The starting design was a 67-residue minibinder that lay with its first and third helices against a largely helical surface of an OmpH family outer membrane protein from a Marinimicrobia bacterium. All structures and outcomes described here were computed, and none was tested by experiment.

Target sequence: MKKLILTIFILNFSILFSQTQKIGYVNTQAIFAQNEDARLAHADVEKEAKRLQVEYENKAMALDSLMRDYQKLELMLTEDMKVERQKEMQTLNAELENFQMKYFGQPDGEIFLMLQERMAPINALMQSAIDKVAAENSYDYILDFSQGFILYKLDSHDLTQLVIDKMSRMSTEKTE

Starting binder sequence: DDDDEENERNARLLRIFIRIAFFFAKQRGGGSTKKVKKLAKAVKKKNKKKISRSELFFFFPFFQKAA

The two are predicted to dock like this:
């Protein structure tokens, strides 16, 4: 009798110390792909990048023209004129290099800073939506599976659509 | 049709970038011209497929560095 009662007590006591972590998952790339503001931010940055690429290409065409003119006239130029023309071409080539570094150099080129600035409020909204979904559904951790580091997960713990829906509602409430 | 025009413009720009690279490599000596030749051959091999404007813009800094 006493051994049976003790055994039942130990079994119930062991149940009280059993704990698990509830882990959820989101695909942040999928969240951004369907988010209109994220698409607009990327489209705006792409448009500006294309404008700057055309400007760079025009400068490269101007340099090409100077080089071709120099090659046609080289035999008729004095050494001083050759040096002066070469300096002009070298200056324009340095301007091309500096232009590319300023706008497209990683990580702090102006195109990448523009994207970071445009995406900052969207990232903040996404984080806030993740926090709310986690709290509402009692998740301890939420992992991003967009980068391929998670090789297996349960589909029932994929919170991507819940986060998308939460973000949409939060955006509507904020603009009102 | 618009793809053909953009591809022809990109091919023209690639030729311009290669000319610029060879011009400055010639001023720096034979080693630099060898590097530019190697890079131009690799880009020509890739360019047998369509090449986007973004990919072309990516290659030009490597041409400048090789020169």

On binder helix 1, Leu13 rested on target Glu57 and Met61, Ile16 on Asp64, Phe17 on Tyr56 and Ala60, and Ile20 on Ala60, Leu63 and Met67. Further along, binder Phe23 met target Met67, Tyr70 and Met89, while Phe24 met Met89, Gln90 and Asn93. Binder Arg19 formed a salt bridge with target Asp64, close to the target's like-charged Arg68.

On helix 3, binder Arg53 paired with target Glu57, and Phe57 lay against target Gln53, Tyr56, Gln100 and Phe104. Binder Phe60 and Pro61 touched target Tyr56 and Gln100, respectively, and binder Gln64 hydrogen-bonded to target Asn93. Each variant carried substitutions in the binder and was compared with the incumbent, the best design up to that point.

According to the prediction, the Phe23Lys variant bound the target less well than the incumbent, and the starting design was kept. The original ring had lain against target Met67, Tyr70 and Met89, whereas the lysine variant could not be placed with confidence. A flexible, charged side chain was probably a poor substitute among these methionine and aromatic surfaces.

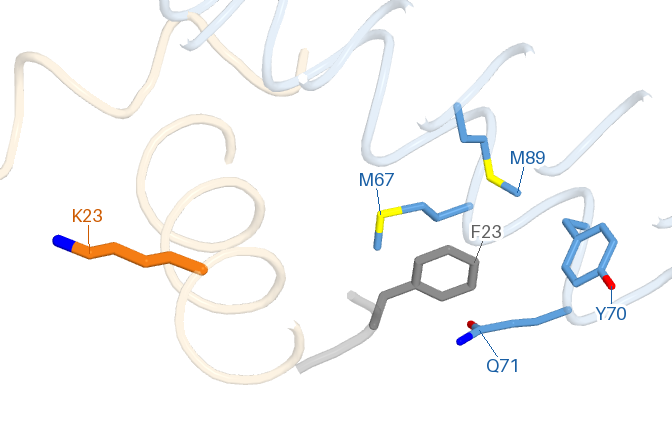
Phe23Lys laid onto the earlier design's pose near target Met67, Tyr70 and Met89, with the old side chain gray, the new one orange and target residues blue. These views use one predicted model apiece and draw its polar contacts as dashes; only those that persist from model to model count as bonds in the text.

As a variant of the incumbent, Glu6Gln was predicted to be a far stronger binder and was carried forward. The glutamate had made no consistent contact, but the glutamine hydrogen-bonded to target Gln53, as binder Asn10 now did too. Binder Leu13 gained target Tyr56 and Phe23 gained target Gln71, while binder Arg53 lost its salt bridge to target Glu57. An amide can both donate and accept hydrogen bonds, which may have helped helix 1 settle against the target's glutamine.

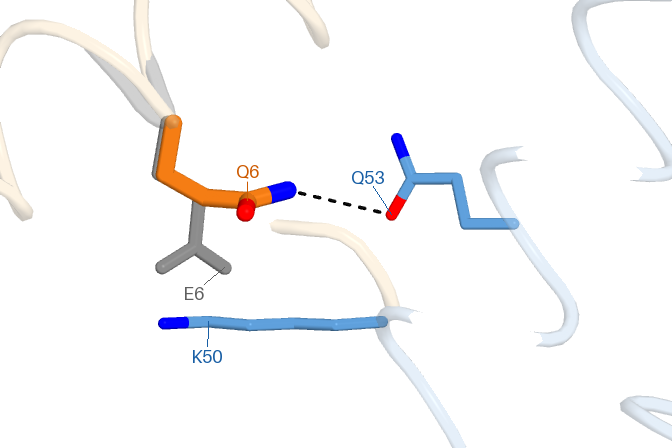
Glu6Gln near target Lys50 and Gln53, with the old binder laid onto the new pose.

Modeling suggested that, upon Phe57Ser, the binder lost a great deal of affinity. In the incumbent, the phenylalanine had packed against target Tyr56, Gln100 and Phe104, and its backbone had hydrogen-bonded to Gln100. No reliable pose emerged with serine, which was presumably too small and polar to cover this aromatic patch.

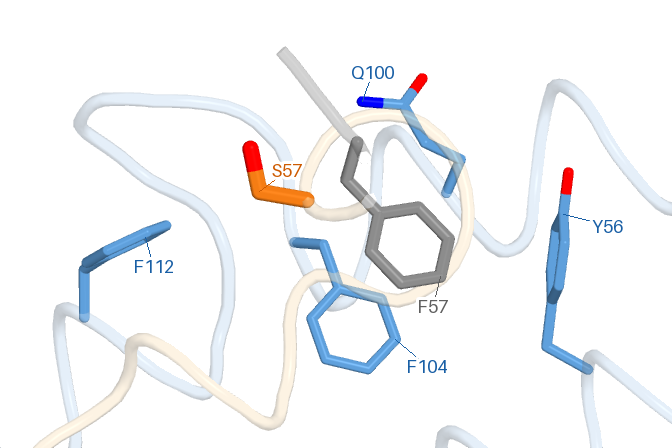
Phe57Ser laid onto the earlier design's pose near target Tyr56, Gln100, Phe104 and Phe112.

The Phe57Leu variant was predicted to bind much less well than the incumbent. Leucine still reached target Phe104 but not Tyr56 or Gln100. Binder Arg53 also lost contact with target Phe104, and a new salt bridge from binder Arg12 to target Glu57 did not compensate. Hydrophobicity alone thus seemed insufficient here, with the reach and flat face of the ring likely to matter.

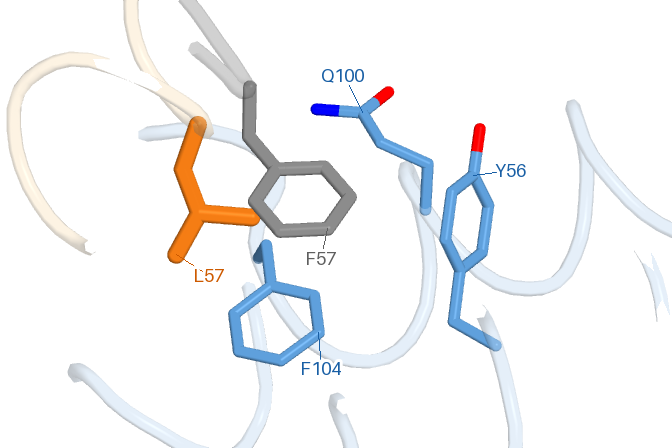
Phe57Leu with target Tyr56, Gln100 and Phe104.

Relative to the incumbent, Gln6Thr + Asn10Asp + Phe17Met was computed to be a far weaker binder. The shorter Thr6 lacked the hydrogen bond to target Gln53, although Asp10 kept its own. Met17 packed against target Tyr56, which the phenylalanine had by then only grazed, and binder Arg53 came away from target Ala49 and Phe104. Loss of the Gln6 bond was a plausible cause, but the substitutions were not separated.

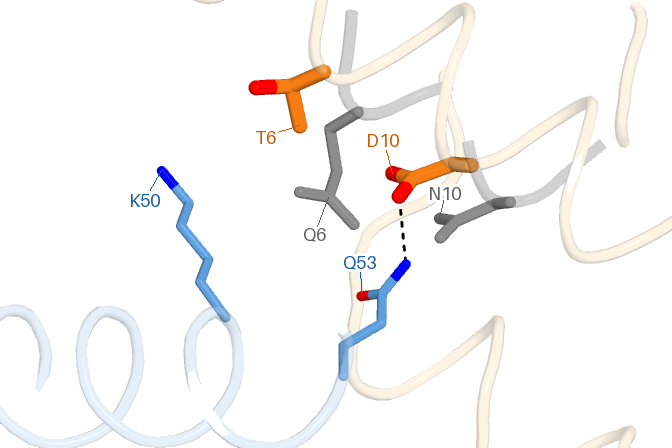
Asn10Asp and Gln6Thr near target Lys50 and Gln53.

Modeling indicated that Ile16Trp + Phe60His cost the binder much of its affinity. Ile16 had sat against target Ala60 and Asp64, and binder Phe60 against target Tyr56, Leu96 and Gln100. The variant had no dependable placement. Tryptophan may have crowded the closely apposed helices, or histidine may have been too polar for its surroundings.

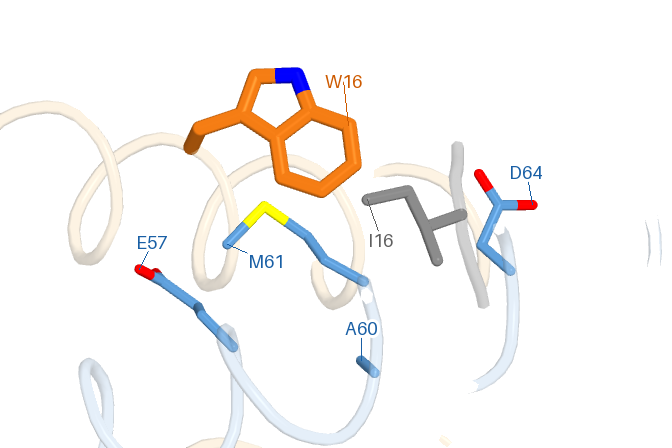
Ile16Trp laid onto the earlier design's pose near target Glu57, Ala60, Met61 and Asp64.

According to the prediction, the Phe24Tyr + Phe57Ile variant bound far worse than the incumbent. Tyr24 contacted target Met67 in place of Met89, Gln90 and Asn93, and binder Ile16 lost target Asp64. Ile57 still touched target Tyr56, Gln100 and Phe104, but without the backbone hydrogen bond. Either a displaced ring at position 24 or the missing ring at position 57 could have been responsible.

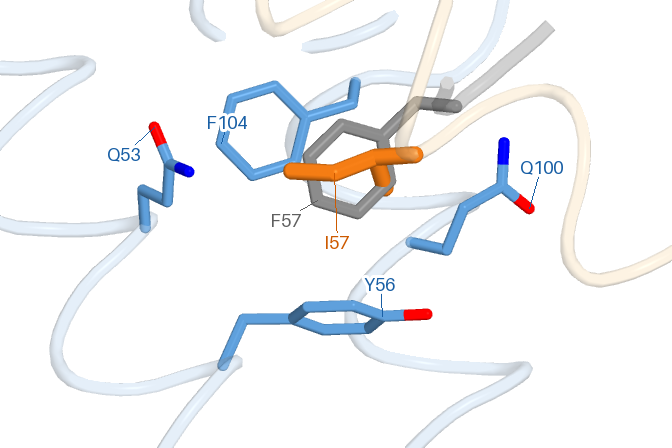
Phe57Ile with target Gln53, Tyr56, Gln100 and Phe104.

As a variant of the incumbent, Asp4Glu + Ala11Val + Ser54Met was predicted to be a stronger binder, and all three substitutions were kept. Neither position 4 nor position 11 engaged the target consistently, before or after. On helix 3, Met54 reached target Phe112, whereas serine had made no lasting contact. A long nonpolar side chain meeting an aromatic ring offered the simplest explanation, although its effect was not isolated.

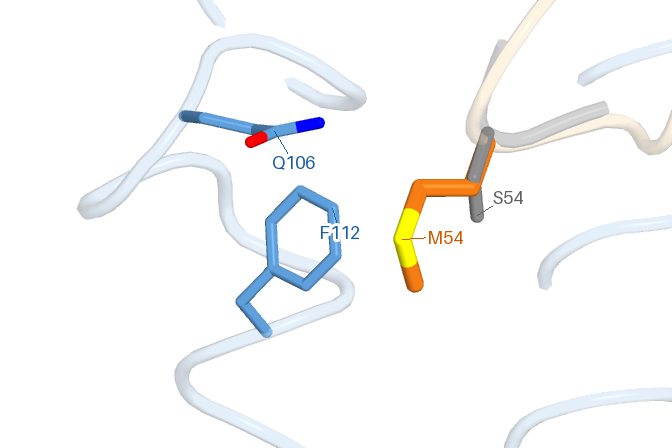
Ser54Met with target Gln106 and Phe112.

Modeling suggested that, upon Arg19Lys + Phe23Trp + Phe57Leu, affinity fell sharply. Lys19 only brushed target Asp64 and Met67 and did not reproduce the arginine's salt bridge. Trp23 kept target Met67, Tyr70 and Met89 but lost Gln71, and Leu57 again retained only target Phe104. Because Phe57Leu had been very unfavorable alone, this variant said little about the other two substitutions.

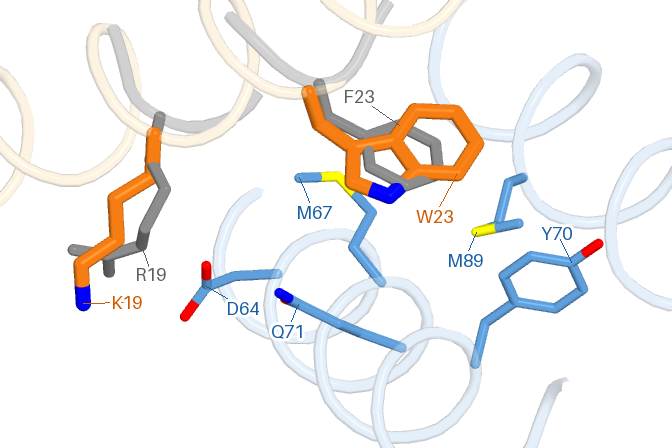
Phe23Trp and Arg19Lys with target Asp64, Met67, Tyr70, Gln71 and Met89.

The Phe17Tyr + Phe57Glu variant was predicted to bind much more poorly than the incumbent. Neither new side chain held a contact with the target. Binder Arg53 lost target Glu46 and Phe104, and binder Gln64 lost target Glu97. New contacts from binder Arg12, Leu13 and Phe60 to target Glu57, Gln53 and Phe104, respectively, did not make up for this. A carboxylate was probably ill suited to the aromatic patch, though the hydroxyl of Tyr17 may also have contributed.

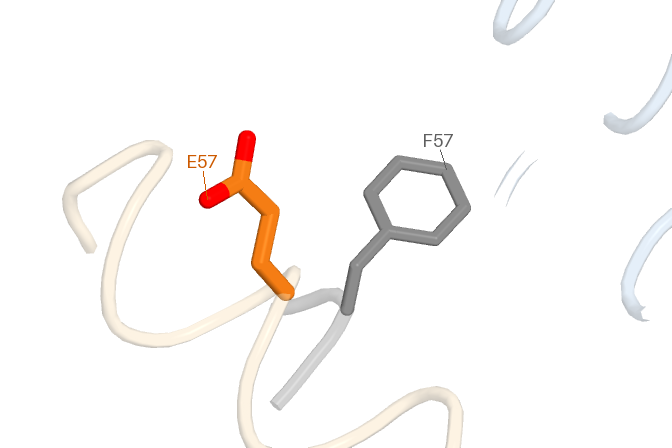
Phe57Glu, with the old binder laid onto the new pose and no target residue near enough to be drawn.

Compared with the incumbent, Gln6His + Ile20Thr + Gln64Glu was computed to be a much weaker binder. Its position on the target was uncertain. The replaced residues had supplied the hydrogen bond from Gln6 to target Gln53, the packing of Ile20 on target Leu63 and Met67, and the contact of Gln64 with target Glu97. Threonine would have made a nonpolar contact more polar, and glutamate would have put like charges side by side, but no single cause could be assigned.

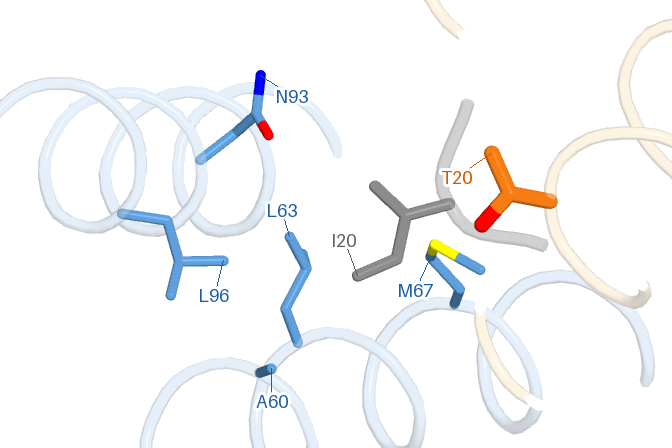
Ile20Thr laid onto the earlier design's pose near target Ala60, Leu63, Met67, Asn93 and Leu96.

Modeling pointed to a large loss of affinity upon Arg19Tyr + Ile20Leu + Phe57Val. This variant also lacked a trustworthy pose. Tyrosine could not supply the charge that had paired with target Asp64, and leucine altered the shape presented to target Leu63 and Met67. Valine's small size fitted the earlier difficulties at binder position 57, although the blame may have been shared.

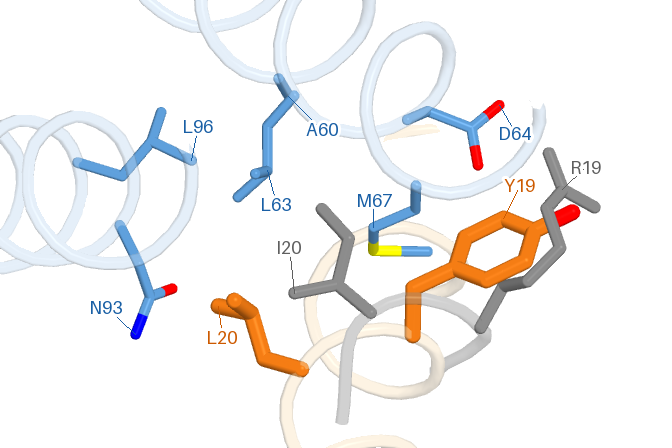
Ile20Leu and Arg19Tyr laid onto the earlier design's pose near target Leu63, Asp64 and Met67.

According to the prediction, the Arg19His variant bound about as well as the incumbent, which was retained. Histidine replaced the salt bridge to target Asp64 with a hydrogen bond and packed against target Arg68. On helix 3, binder Arg53 gained target Lys50, Phe60 traded target Tyr56 for Glu97, and Gln64 bonded to target Asn93. Relief of the repulsion from Arg68 may have offset the lost ion pair, so a positive charge appeared dispensable here.

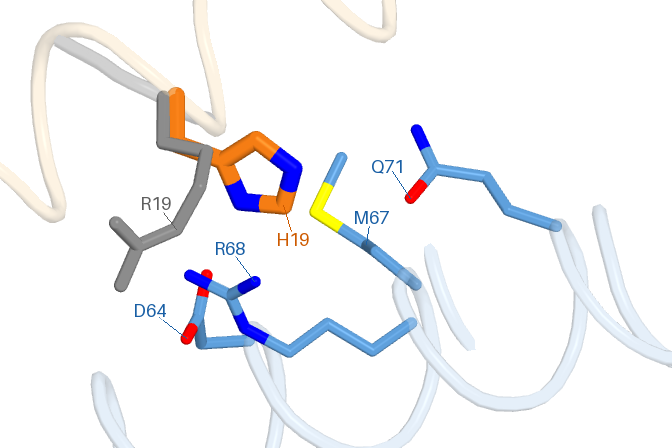
Arg19His with target Asp64, Met67, Arg68 and Gln71.

As a variant of the incumbent, Lys48Glu was predicted to be about equally effective and was not adopted. This loop position made no regular contact with the target as either lysine or glutamate, which probably explained why reversing its charge mattered so little.

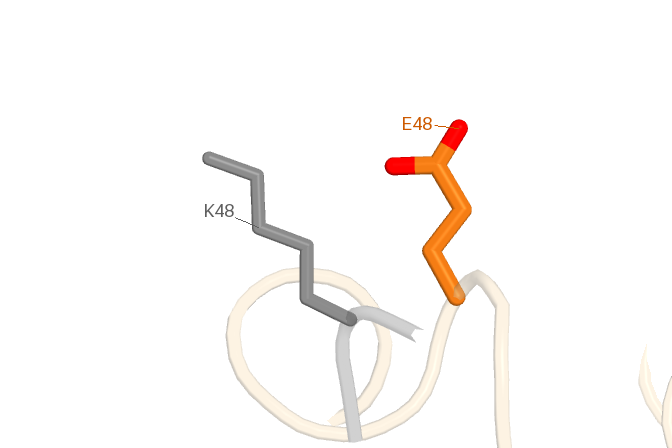
Lys48Glu, with the old binder laid onto the new pose and no target residue within drawing range.

Modeling suggested that, upon Ile16Tyr + Phe24Tyr, the binder lost much of its affinity. No convincing arrangement was found to replace that of Ile16 on target Ala60 and Asp64 and Phe24 on target Met89, Gln90 and Asn93. The result echoed the earlier variants with a bulky ring at position 16 or a hydroxyl at position 24, but neither change was ever examined alone.

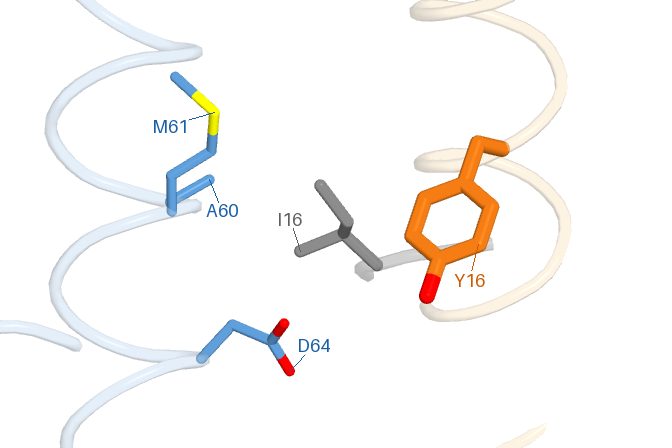
Ile16Tyr laid onto the earlier design's pose near target Ala60, Met61 and Asp64.

The Phe17Tyr + Arg53Lys variant was predicted to bind far less well than the incumbent. Its pose could not be established. Binder Phe17 had made only marginal contact with target Tyr56, whereas binder Arg53 had formed a salt bridge with target Glu46, hydrogen-bonded to Gln53 and packed on Ala49 and Phe104. Lysine kept the charge but lacked the flat guanidinium group that may have allowed these simultaneous roles. Tyr17, now seen in two poor variants, remained another possible cause.

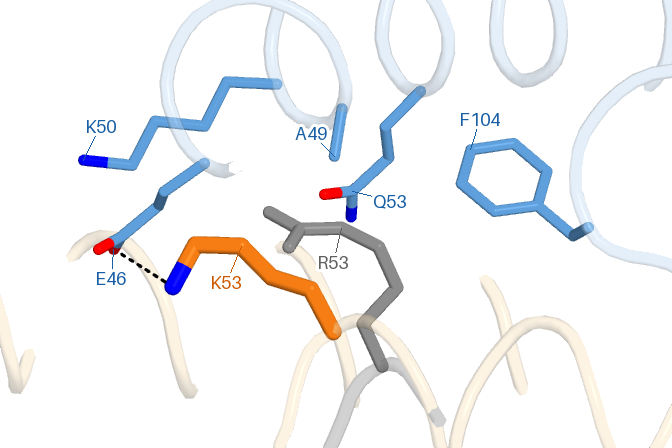
Arg53Lys with target Glu46, Ala49, Lys50, Gln53 and Phe104.

Relative to the incumbent, Phe17Met + Gln64Phe was computed to be a stronger binder, and both substitutions were carried forward. Met17 packed against target Tyr56 more fully than the phenylalanine had. Phe64 spread across target Asn93, Leu96 and Glu97, where glutamine had touched only Glu97. Binder Arg53 gained target Lys50, and Phe60 lost target Gln100. Both substitutions plausibly added buried surface, and their contributions were not resolved. The result also showed that Met17, earlier part of a poor variant, was compatible with a favorable prediction.

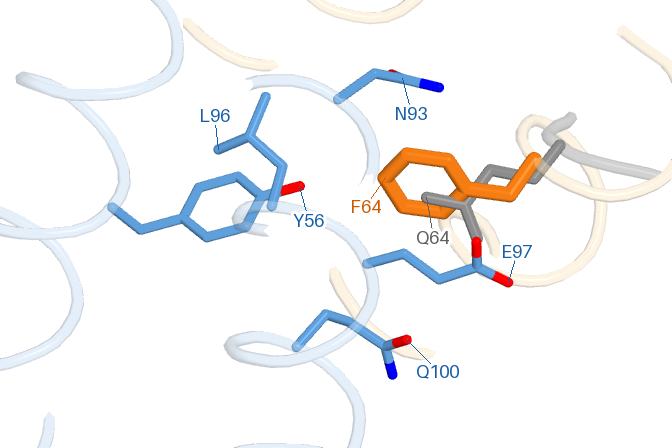
Gln64Phe with target Tyr56, Asn93, Leu96, Glu97 and Gln100.

Modeling suggested that, upon Asn10Ala + Phe60Ile, the binder roughly retained its affinity, and the incumbent stayed. Alanine gave up the hydrogen bond to target Gln53, while Ile60 kept target Tyr56 and added Gln100. Binder Phe57 lost target Gln100, and Met54 regained target Phe112. Either both substitutions were tolerated or their effects canceled.

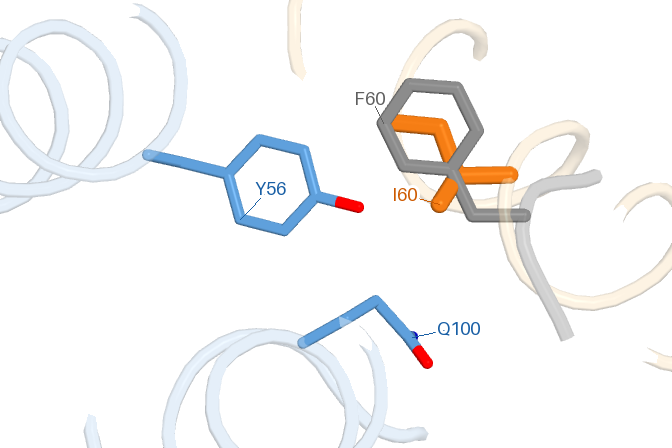
Phe60Ile with target Tyr56 and Gln100.

The best design overall carried Asp4Glu + Glu6Gln + Ala11Val + Phe17Met + Ser54Met + Gln64Phe. It had a confidently modeled interface and was predicted to bind far better than the starting design.

Final binder sequence: DDDEEQNERNVRLLRIMIRIAFFFAKQRGGGSTKKVKKLAKAVKKKNKKKISRMELFFFFPFFFKAA

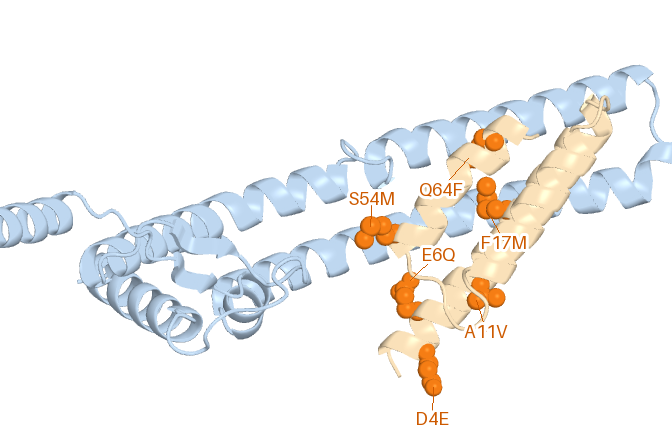
The whole final complex, with the target pale blue, the binder pale orange and side chains that differ from the start shown as orange spheres.

Taken together, the predictions favored a binder with a nonpolar center and matched polar groups at its edges. The clearest evidence, from single substitutions, supported phenylalanine at binder position 57 against target Tyr56, Gln100 and Phe104, phenylalanine at position 23 against target Met67, Tyr70 and Met89, and glutamine at position 6 facing target Gln53. Combined substitutions supported methionine at position 17 against target Tyr56 and phenylalanine at position 64 over target Asn93, Leu96 and Glu97. Binder Met54 also came from a favorable combination, but its contact with target Phe112 was intermittent and absent from the final model.

The predictions further favored keeping binder Ile16, Ile20 and Phe24 along the target's helices and Arg53 beside target Glu46, although these were only changed in combination. Position 19 accepted arginine or histidine opposite target Asp64, loop position 48 accepted either charge, and Ala10 and Ile60 were tolerated together. The models argued most strongly against smaller or polar residues at binder position 57 and also disfavored lysine at 23 and a return to glutamate at 6. More tentatively, they discouraged large rings at 16, threonine at 20 and tyrosine at 17 or 24.